# Side-chain swaps in a minibinder against a Desulfovibrio pyrophosphokinase

The target is 2-amino-4-hydroxy-6-hydroxymethyldihydropteridine pyrophosphokinase from Desulfovibrio, and the binder is an 84-residue helical protein. All structures and binding outcomes here are predicted, not measured.

Target sequence: MPNATLIRAYVGLGSNAGNADEMLARARHHMERLQHVRIGAVSKIYVTQPQDYAEQPWFSNQALELLPRGSWRPLQLLETLLEIETSLGRKRSADLAKRFGPRVIDADLLLYGTECSNDIRCVLPHPRITKRAFVLLPLIDIAPDISIHGIPATHWLSQLDYRTDGNKIFQ

Starting binder: EMSLQEKLEELEEKVVDAKDLKELDKLYEEMAELVKEFDENYEEPDEDEPNYSEYITLEVAQARVWRALEFRRDYLEEKEKAQR

Computed backbone of the complex, before any changes:
Amino acid sequence: MPNATLIRAYVGLGSNAGNADEMLARARHHMERLQHVRIGAVSKIYVTQPQDYAEQPWFSNQALELLPRGSWRPLQLLETLLEIETSLGRKRSADLAKRFGPRVIDADLLLYGTECSNDIRCVLPHPRITKRAFVLLPLIDIAPDISIHGIPATHWLSQLDYRTDGNKIFQ
Amino acid sequence: EMSLQEKLEELEEKVVDAKDLKELDKLYEEMAELVKEFDENYEEPDEDEPNYSEYITLEVAQARVWRALEFRRDYLEEKEKAQR
Repeated sequence: MPNATLIRAYVGLGSNAGNADEMLARARHHMERLQHVRIGAVSKIYVTQPQDYAEQPWFSNQALELLPRGSWRPLQLLETLLEIETSLGRKRSADLAKRFGPRVIDADLLLYGTECSNDIRCVLPHPRITKRAFVLLPLIDIAPDISIHGIPATHWLSQLDYRTDGNKIFQ
Repeated sequence: EMSLQEKLEELEEKVVDAKDLKELDKLYEEMAELVKEFDENYEEPDEDEPNYSEYITLEVAQARVWRALEFRRDYLEEKEKAQR
């Protein structure tokens, strides 16, 4: 099978730790070290007010383009992202209050080429991608012509009730 | 006797098949017990210790169950709204 087609995968990064921008940079550094994966475009950083109860720090959100080659598959990349989150100190707890508190780092697989999957282990496109301005805005920065479920990302964004003030997102 | 990894994998499969939010809540409780078993029986090793890979595998297995629970809850909430 010819492998001339470039695969573009998109990852959403998020953190509301006290050093959020540094945590995003460390996540990108881990991805730079992956064999047969290159980082493509990197969005600017947006900040989003937390919507849950509690006075939490604002979230820093960024989108990242990855260019996997060779034998990479979507589930493998997803599991690698989970390993990166773990190595950067994300703790996963049964206590629901801790699950809604500060997040050291999130690295979510948003899209993997044109792959569609309803496998709960690796749902593609990400099931919440079209409902979140803090995902769509940075994604459009780096992939302005991208489609999700056959519809332009800009169209999905136009359906959301959100506003911006500089790099701040309110939804 | 099932290993913790096998228990987590089995729980992930149960989450895929959960039919309603009440059943899903019971699976959340089952997950809490497995996380407790992990916390009580495993300490994070240094990266150069032979059990480091196994430790990371168990943390990733837990992450997979948490993701499945979240996605299944979203699905079941949507389904219940559509039935109204």

The binder lays its third helix across a target helix (Leu78 to Arg90) and a neighboring loop (Ile120 to Arg128). Binder Val60, Ala63 and Arg67 rest on target Leu82, and Phe71 on the loop's Val123 and Pro127. Salt bridges join binder Arg64 to target Glu79, and binder Glu70 and Asp74 to target Arg128.

Each step modifies the parent sequence, the best design so far.

## Step 1: Ala32Lys and Arg67Pro

Benchmarked against the parent sequence, this variant ranks far lower for predicted binding and is dropped. No reliable complex emerges. In the parent, Ala32 only grazes target Ala94, while Arg67 lies against target Leu78 and Leu82. Proline lacks a backbone NH and may distort the binding helix, though it is not tested alone.

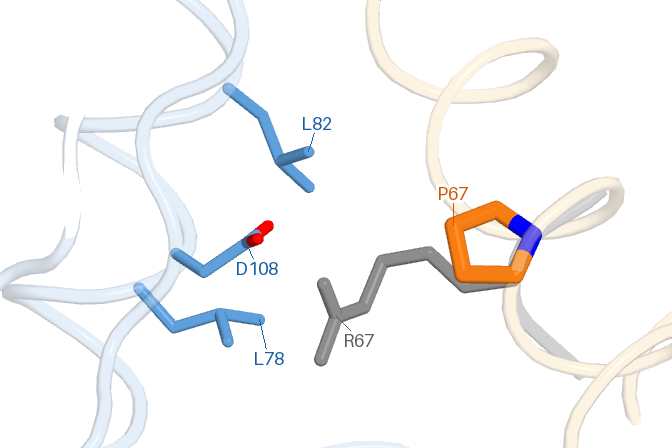
Arg67Pro near target Leu78 and Leu82, with the old side chain gray, the new one orange and target residues blue. Each close-up shows one of several predicted models, with close polar atoms joined by dashes; the text goes by what most predictions agree on, which may be fewer bonds.

## Step 2: Tyr28Glu, Glu70Asp and Tyr75His

The variant's predicted affinity increases, and all three swaps are kept. The shorter Asp70 preserves the salt bridge to target Arg128, while positions 28 and 75 have no consistent target contact before or after. The binder shifts, and its Arg67 leaves target Leu82. These contacts do not explain the gain.

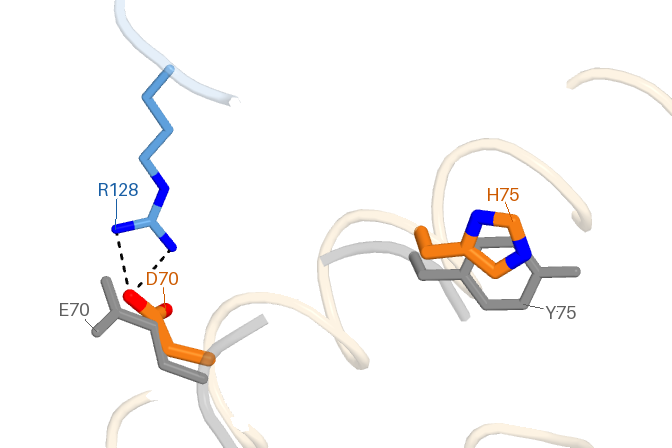
Glu70Asp and Tyr75His with target Arg128.

## Step 3: Arg67His and Asp74Glu

With these swaps, the binder is predicted to hold the target less firmly, so the parent stays. Like the arginine, His67 touches target Leu78 and hydrogen-bonds to the backbone of target Arg121, and it now also packs against that residue. Glu74 retains the salt bridge to target Arg128 and adds packing there. Extra contact evidently does not guarantee improvement.

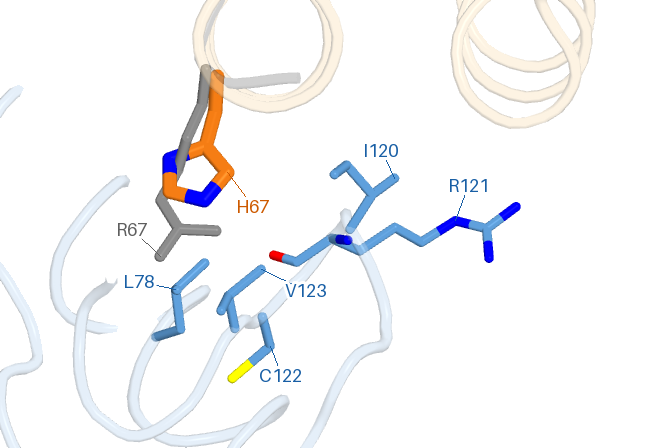
Arg67His beside target Leu78 and Arg121.

## Step 4: Arg67Lys

Given Arg67Lys alone, the binder is predicted to bind much worse, and the swap is rejected. The model cannot place the binder with confidence. Lysine preserves the charge, so charge is not enough. Arginine's flat guanidinium group may combine packing on target Leu78 with hydrogen bonding to the target's Arg121 backbone in a way lysine's amine cannot.

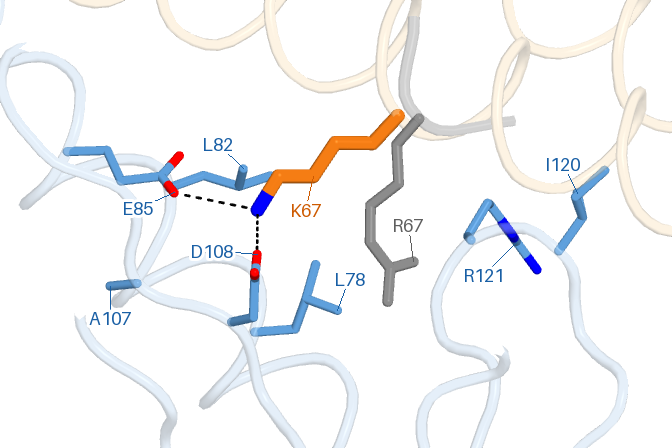
Arg67Lys among target Leu78, Leu82 and Arg121.

## Step 5: Val60Ile and Arg67Glu

The sequence containing this pair is predicted to bind far more loosely and is discarded, with no dependable pose. Isoleucine adds bulk where Val60 meets target Leu82 and Glu83. A charged glutamate at 67 cannot donate a hydrogen bond to the target's backbone. Either change could be responsible.

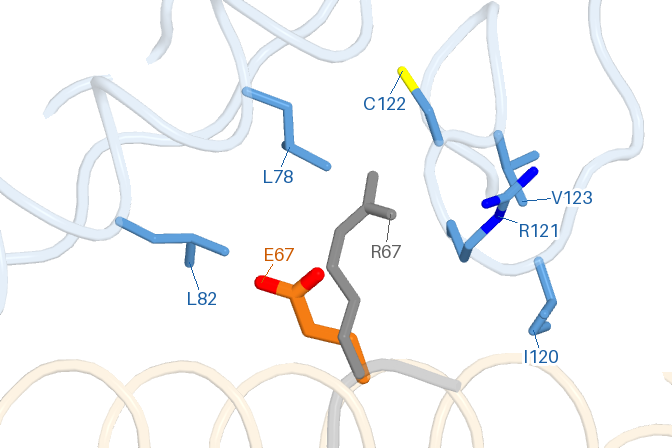
Arg67Glu near target Leu78 and Arg121.

## Step 6: Glu1Gly and Glu59Gln

Carrying these swaps, the binder is expected to bind more readily, and it becomes the parent sequence. Position 1 has no lasting target contact in either form. Gln59 packs on target Thr86 as the glutamate did, and binder Phe71 loses touch with target His126. A neutral amide may suit the threonine better, but the swaps' effects are not separated.

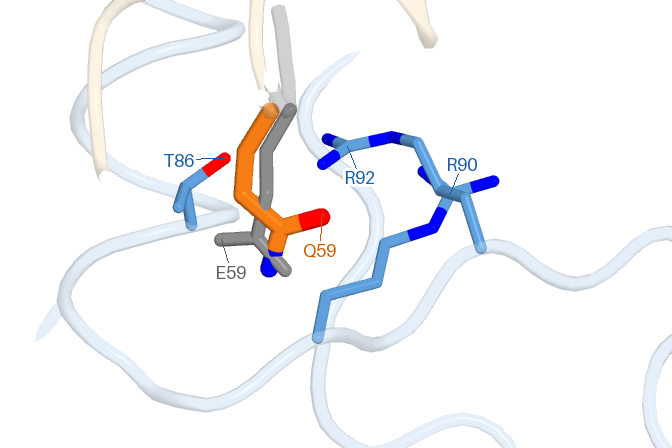
Glu59Gln beside target Thr86, Arg90 and Arg92.

## Step 7: Ala63Tyr and Asp70Glu

Against the parent sequence, this variant ranks far lower for predicted binding and is set aside. No trustworthy pose forms. Ala63 sits against target Leu82 and Arg92, where a tyrosine ring may not fit. The other swap lengthens the acid that pairs with target Arg128, but the starting design docks with Glu70, making crowding the likelier cause.

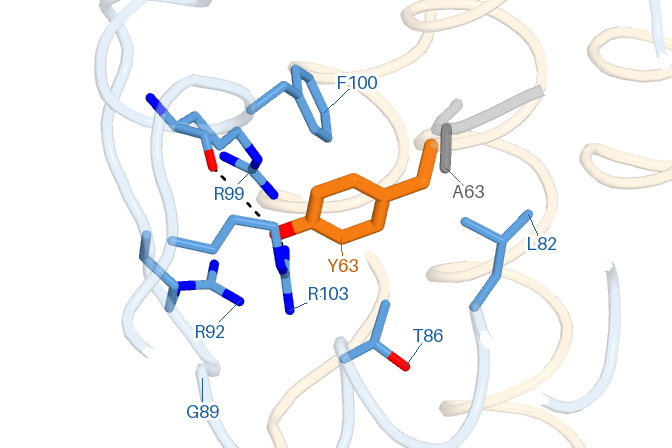
Ala63Tyr near target Leu82, Thr86 and Arg92.

## Step 8: Glu13Ala, Arg67Ala and Asp74Glu

Predicted affinity decreases sharply, and the parent stays. The binder's placement becomes uncertain. In the parent, Glu13 only brushes target Arg121, and Asp74 pairs with target Arg128, a bridge that glutamate preserves in step 3. Suspicion falls on Ala67, whose methyl group can hardly replace arginine's packing or hydrogen bond.

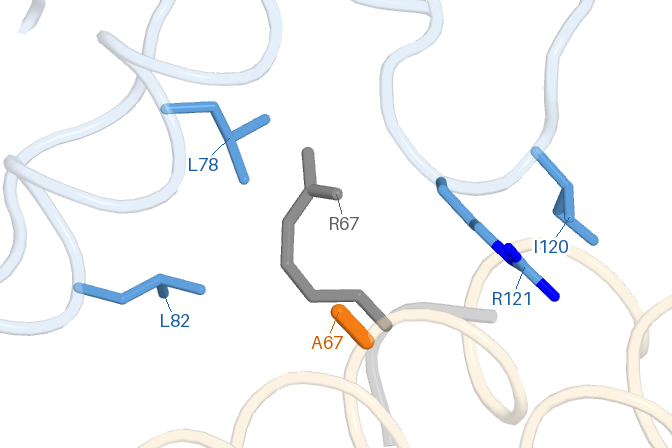
Arg67Ala with target Leu78 and Arg121.

## Step 9: Gln59Tyr and Arg64Trp

With these aromatic swaps, the modelled binder holds the target far less firmly, and neither is kept. Tyr59 still touches target Thr86. Trp64 spreads over target Leu75, Leu78, Glu79, Leu82 and Arg121 but forfeits the salt bridge to Glu79. The binder shifts, and its Ala63, Trp66 and Phe71 lose contacts, suggesting that added bulk unseats the helix.

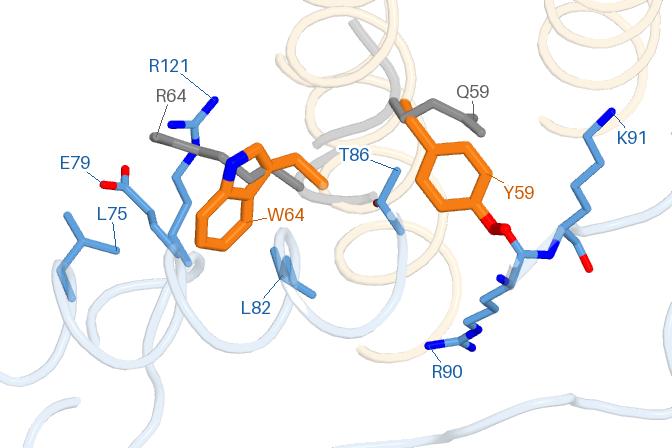
Arg64Trp and Gln59Tyr with target Glu79, Leu82 and Thr86.

## Step 10: Val60Arg and Gln62Glu

Given this pair, the binder is expected to bind much worse, so the parent stands. No convincing complex is found. Gln62 has no regular target contact, whereas Val60 nestles against target Leu82 and Glu83. A long, charged arginine may not fit there, despite the nearby acid.

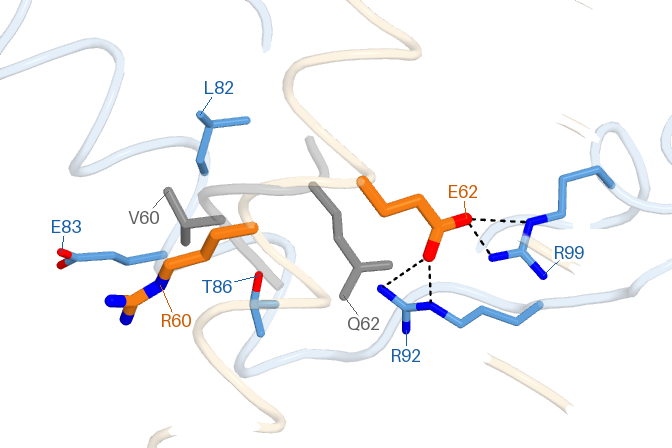
Val60Arg and Gln62Glu near target Leu82, Glu83 and Arg92.

## Step 11: Glu29Lys and Ala32Gly

This sequence is predicted to bind about as tightly as the parent, which is retained. Position 29 stays clear of the target, and Gly32 gives up only a glancing contact with target Ala94. These second-helix positions appear peripheral.

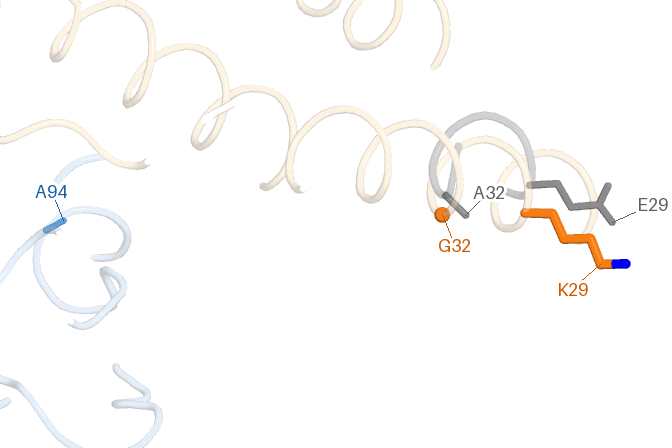
Ala32Gly and Glu29Lys with target Ala94.

## Step 12: Val60Thr and Arg72Phe

So altered, the binder is expected to bind far less readily, and both swaps are dropped. Its pose is unresolved. Threonine mimics valine's shape but brings a hydroxyl toward target Leu82, while phenylalanine replaces a flexible arginine that lies on target Ile120. The damage could come from either.

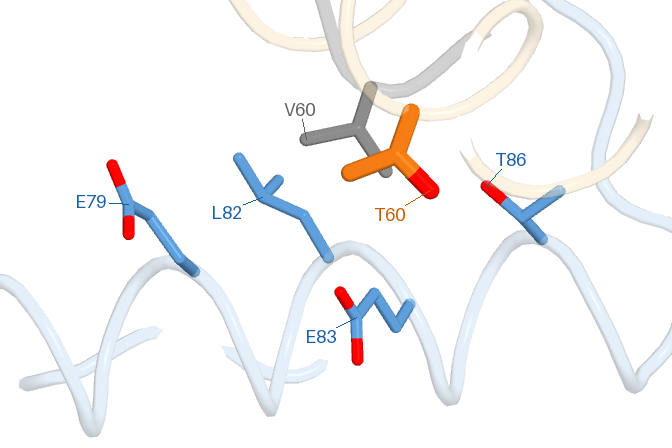
Val60Thr among target Leu82, Glu83 and Thr86.

## Step 13: Gln59Glu and Asp70Glu

This double reversion ranks below the parent sequence for predicted binding and is not adopted. Glu59 still meets target Thr86, and Glu70 both bridges to and packs on target Arg128, while binder Trp66 loses target Ala94. The result supports Gln59 and Asp70 as a pair without showing which matters.

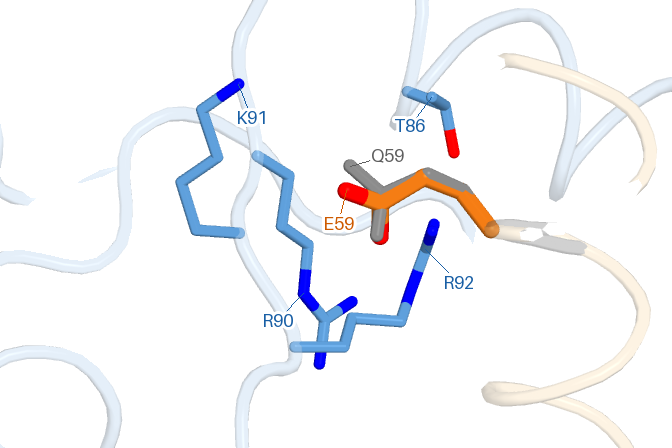
Gln59Glu beside target Thr86 and Arg90.

## Step 14: Arg67His and Phe71Met

Predicted affinity increases greatly, and both swaps are carried forward. His67 keeps the packing on target Leu78 and the hydrogen bond to the target's Arg121 backbone. Met71 covers the same target Ile120, Val123 and Pro127 as phenylalanine. Binder Asp74 gains target Pro127, while Val60 and Ala63 leave target Leu82.

Flexible methionine may mold better to the loop. Since His67 also appears in the variant predicted to be weaker in step 3, its partner swap seems to matter.

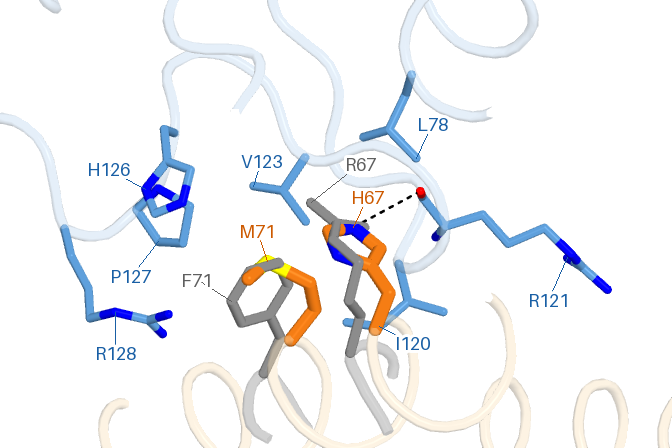
Phe71Met and Arg67His with target Leu78, Ile120, Arg121, Val123 and Pro127.

## Step 15: Arg64Lys and Asp74Val

With these swaps, the binder is predicted to hold the target more firmly, giving a new parent sequence. Arg64 by now only skims target Glu79 and Leu82, whereas Lys64 packs on Glu79 and restores the salt bridge. Val74 sacrifices the bridge to target Arg128 but offers a nonpolar contact to target Pro127. Either may contribute.

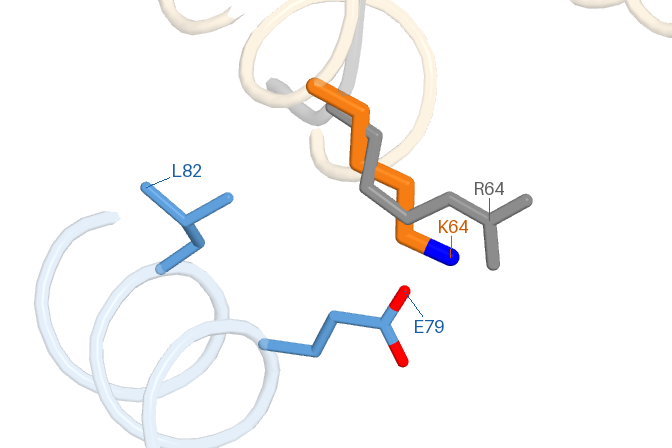
Arg64Lys beside target Glu79 and Leu82.

## Step 16: Val16Gln and Glu44Tyr

Given these swaps, the binder is predicted to bind worse, so the parent remains. Gln16 keeps target Ile120 but loses Arg121, and Tyr44 abandons the glutamate's packing and salt bridge with target Arg90. Binder Glu12 also loses its bridge to target Arg121. Broken charge pairs plausibly account for the decline.

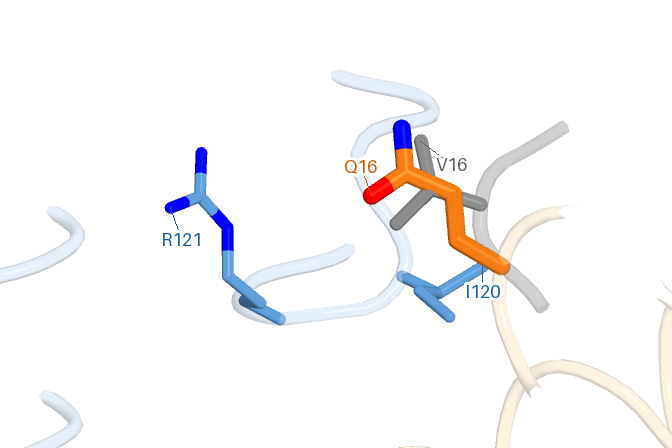
Val16Gln near target Ile120 and Arg121.

## Step 17: Ile56Phe

The sequence containing Ile56Phe is predicted to bind more tightly and becomes the parent. The isoleucine scarcely reaches target Thr86 and Arg90, whereas the ring lies across target Glu83, Thr86 and Ser87. This lone swap earns the credit, probably by filling unused space along the target helix.

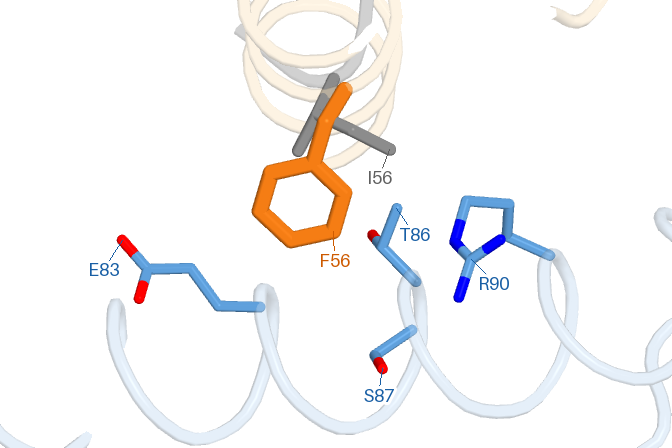
Ile56Phe with target Glu83, Thr86 and Ser87.

## Step 18: Glu13Arg and His75Asn

Bearing this pair, the binder is expected to bind much as before, and the parent is kept. Arg13 loses the glutamate's salt bridge to target Arg121, while Asn75 packs on target Ile120, which histidine only grazes. The effects may cancel, or both may be small.

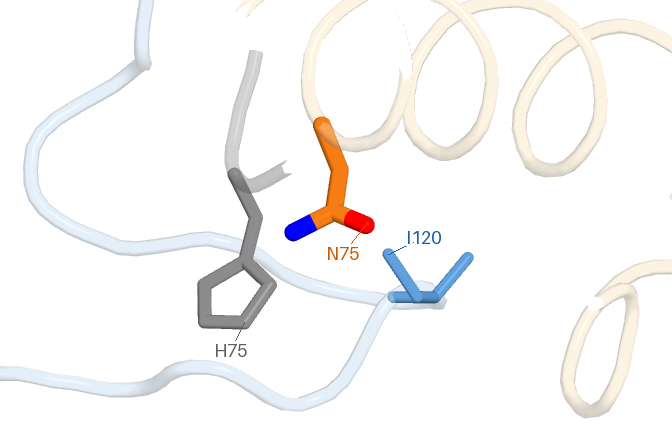
His75Asn beside target Ile120.

## The resulting design

The best design comes from step 17 and carries Glu1Gly, Tyr28Glu, Ile56Phe, Glu59Gln, Arg64Lys, Arg67His, Glu70Asp, Phe71Met, Asp74Val and Tyr75His. Its interface is confidently modelled, and its predicted binding is far better than the starting design's.

Final binder: GMSLQEKLEELEEKVVDAKDLKELDKLEEEMAELVKEFDENYEEPDEDEPNYSEYFTLQVAQAKVWHALDMRRVHLEEKEKAQR

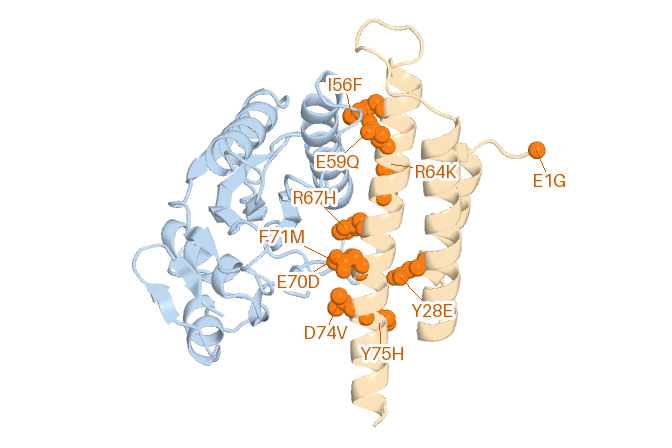
The final complex, with the target pale blue, the binder pale orange and side chains that differ from the start as orange spheres.

## What the target wants

The predictions favor a third helix that spans both the target's helix and its loop. Central to this is binder position 67, where a flat hydrogen-bond donor, histidine or arginine, touches target Leu78 and bonds to the target's Arg121 backbone.

Along the target helix, they favor an aromatic ring at binder position 56, neutral glutamine at 59, valine at 60 and lysine at 64 opposite Glu79, with binder Tyr52 hydrogen-bonding to Arg90. Over the target loop, they favor nonpolar binder residues Val16, Met71 and Val74, with binder Asp70 facing Arg128 and Glu12 and Glu13 facing Arg121. Most of these preferences rest on grouped swaps or final contacts.

The predictions argue against lysine at 67 and, from grouped swaps only, against proline, glutamate or alanine there, large rings at 63 or 64, and replacing Val60. Added bulk appears useful where there is room, as at 56, but extra contacts alone do not ensure better predicted binding.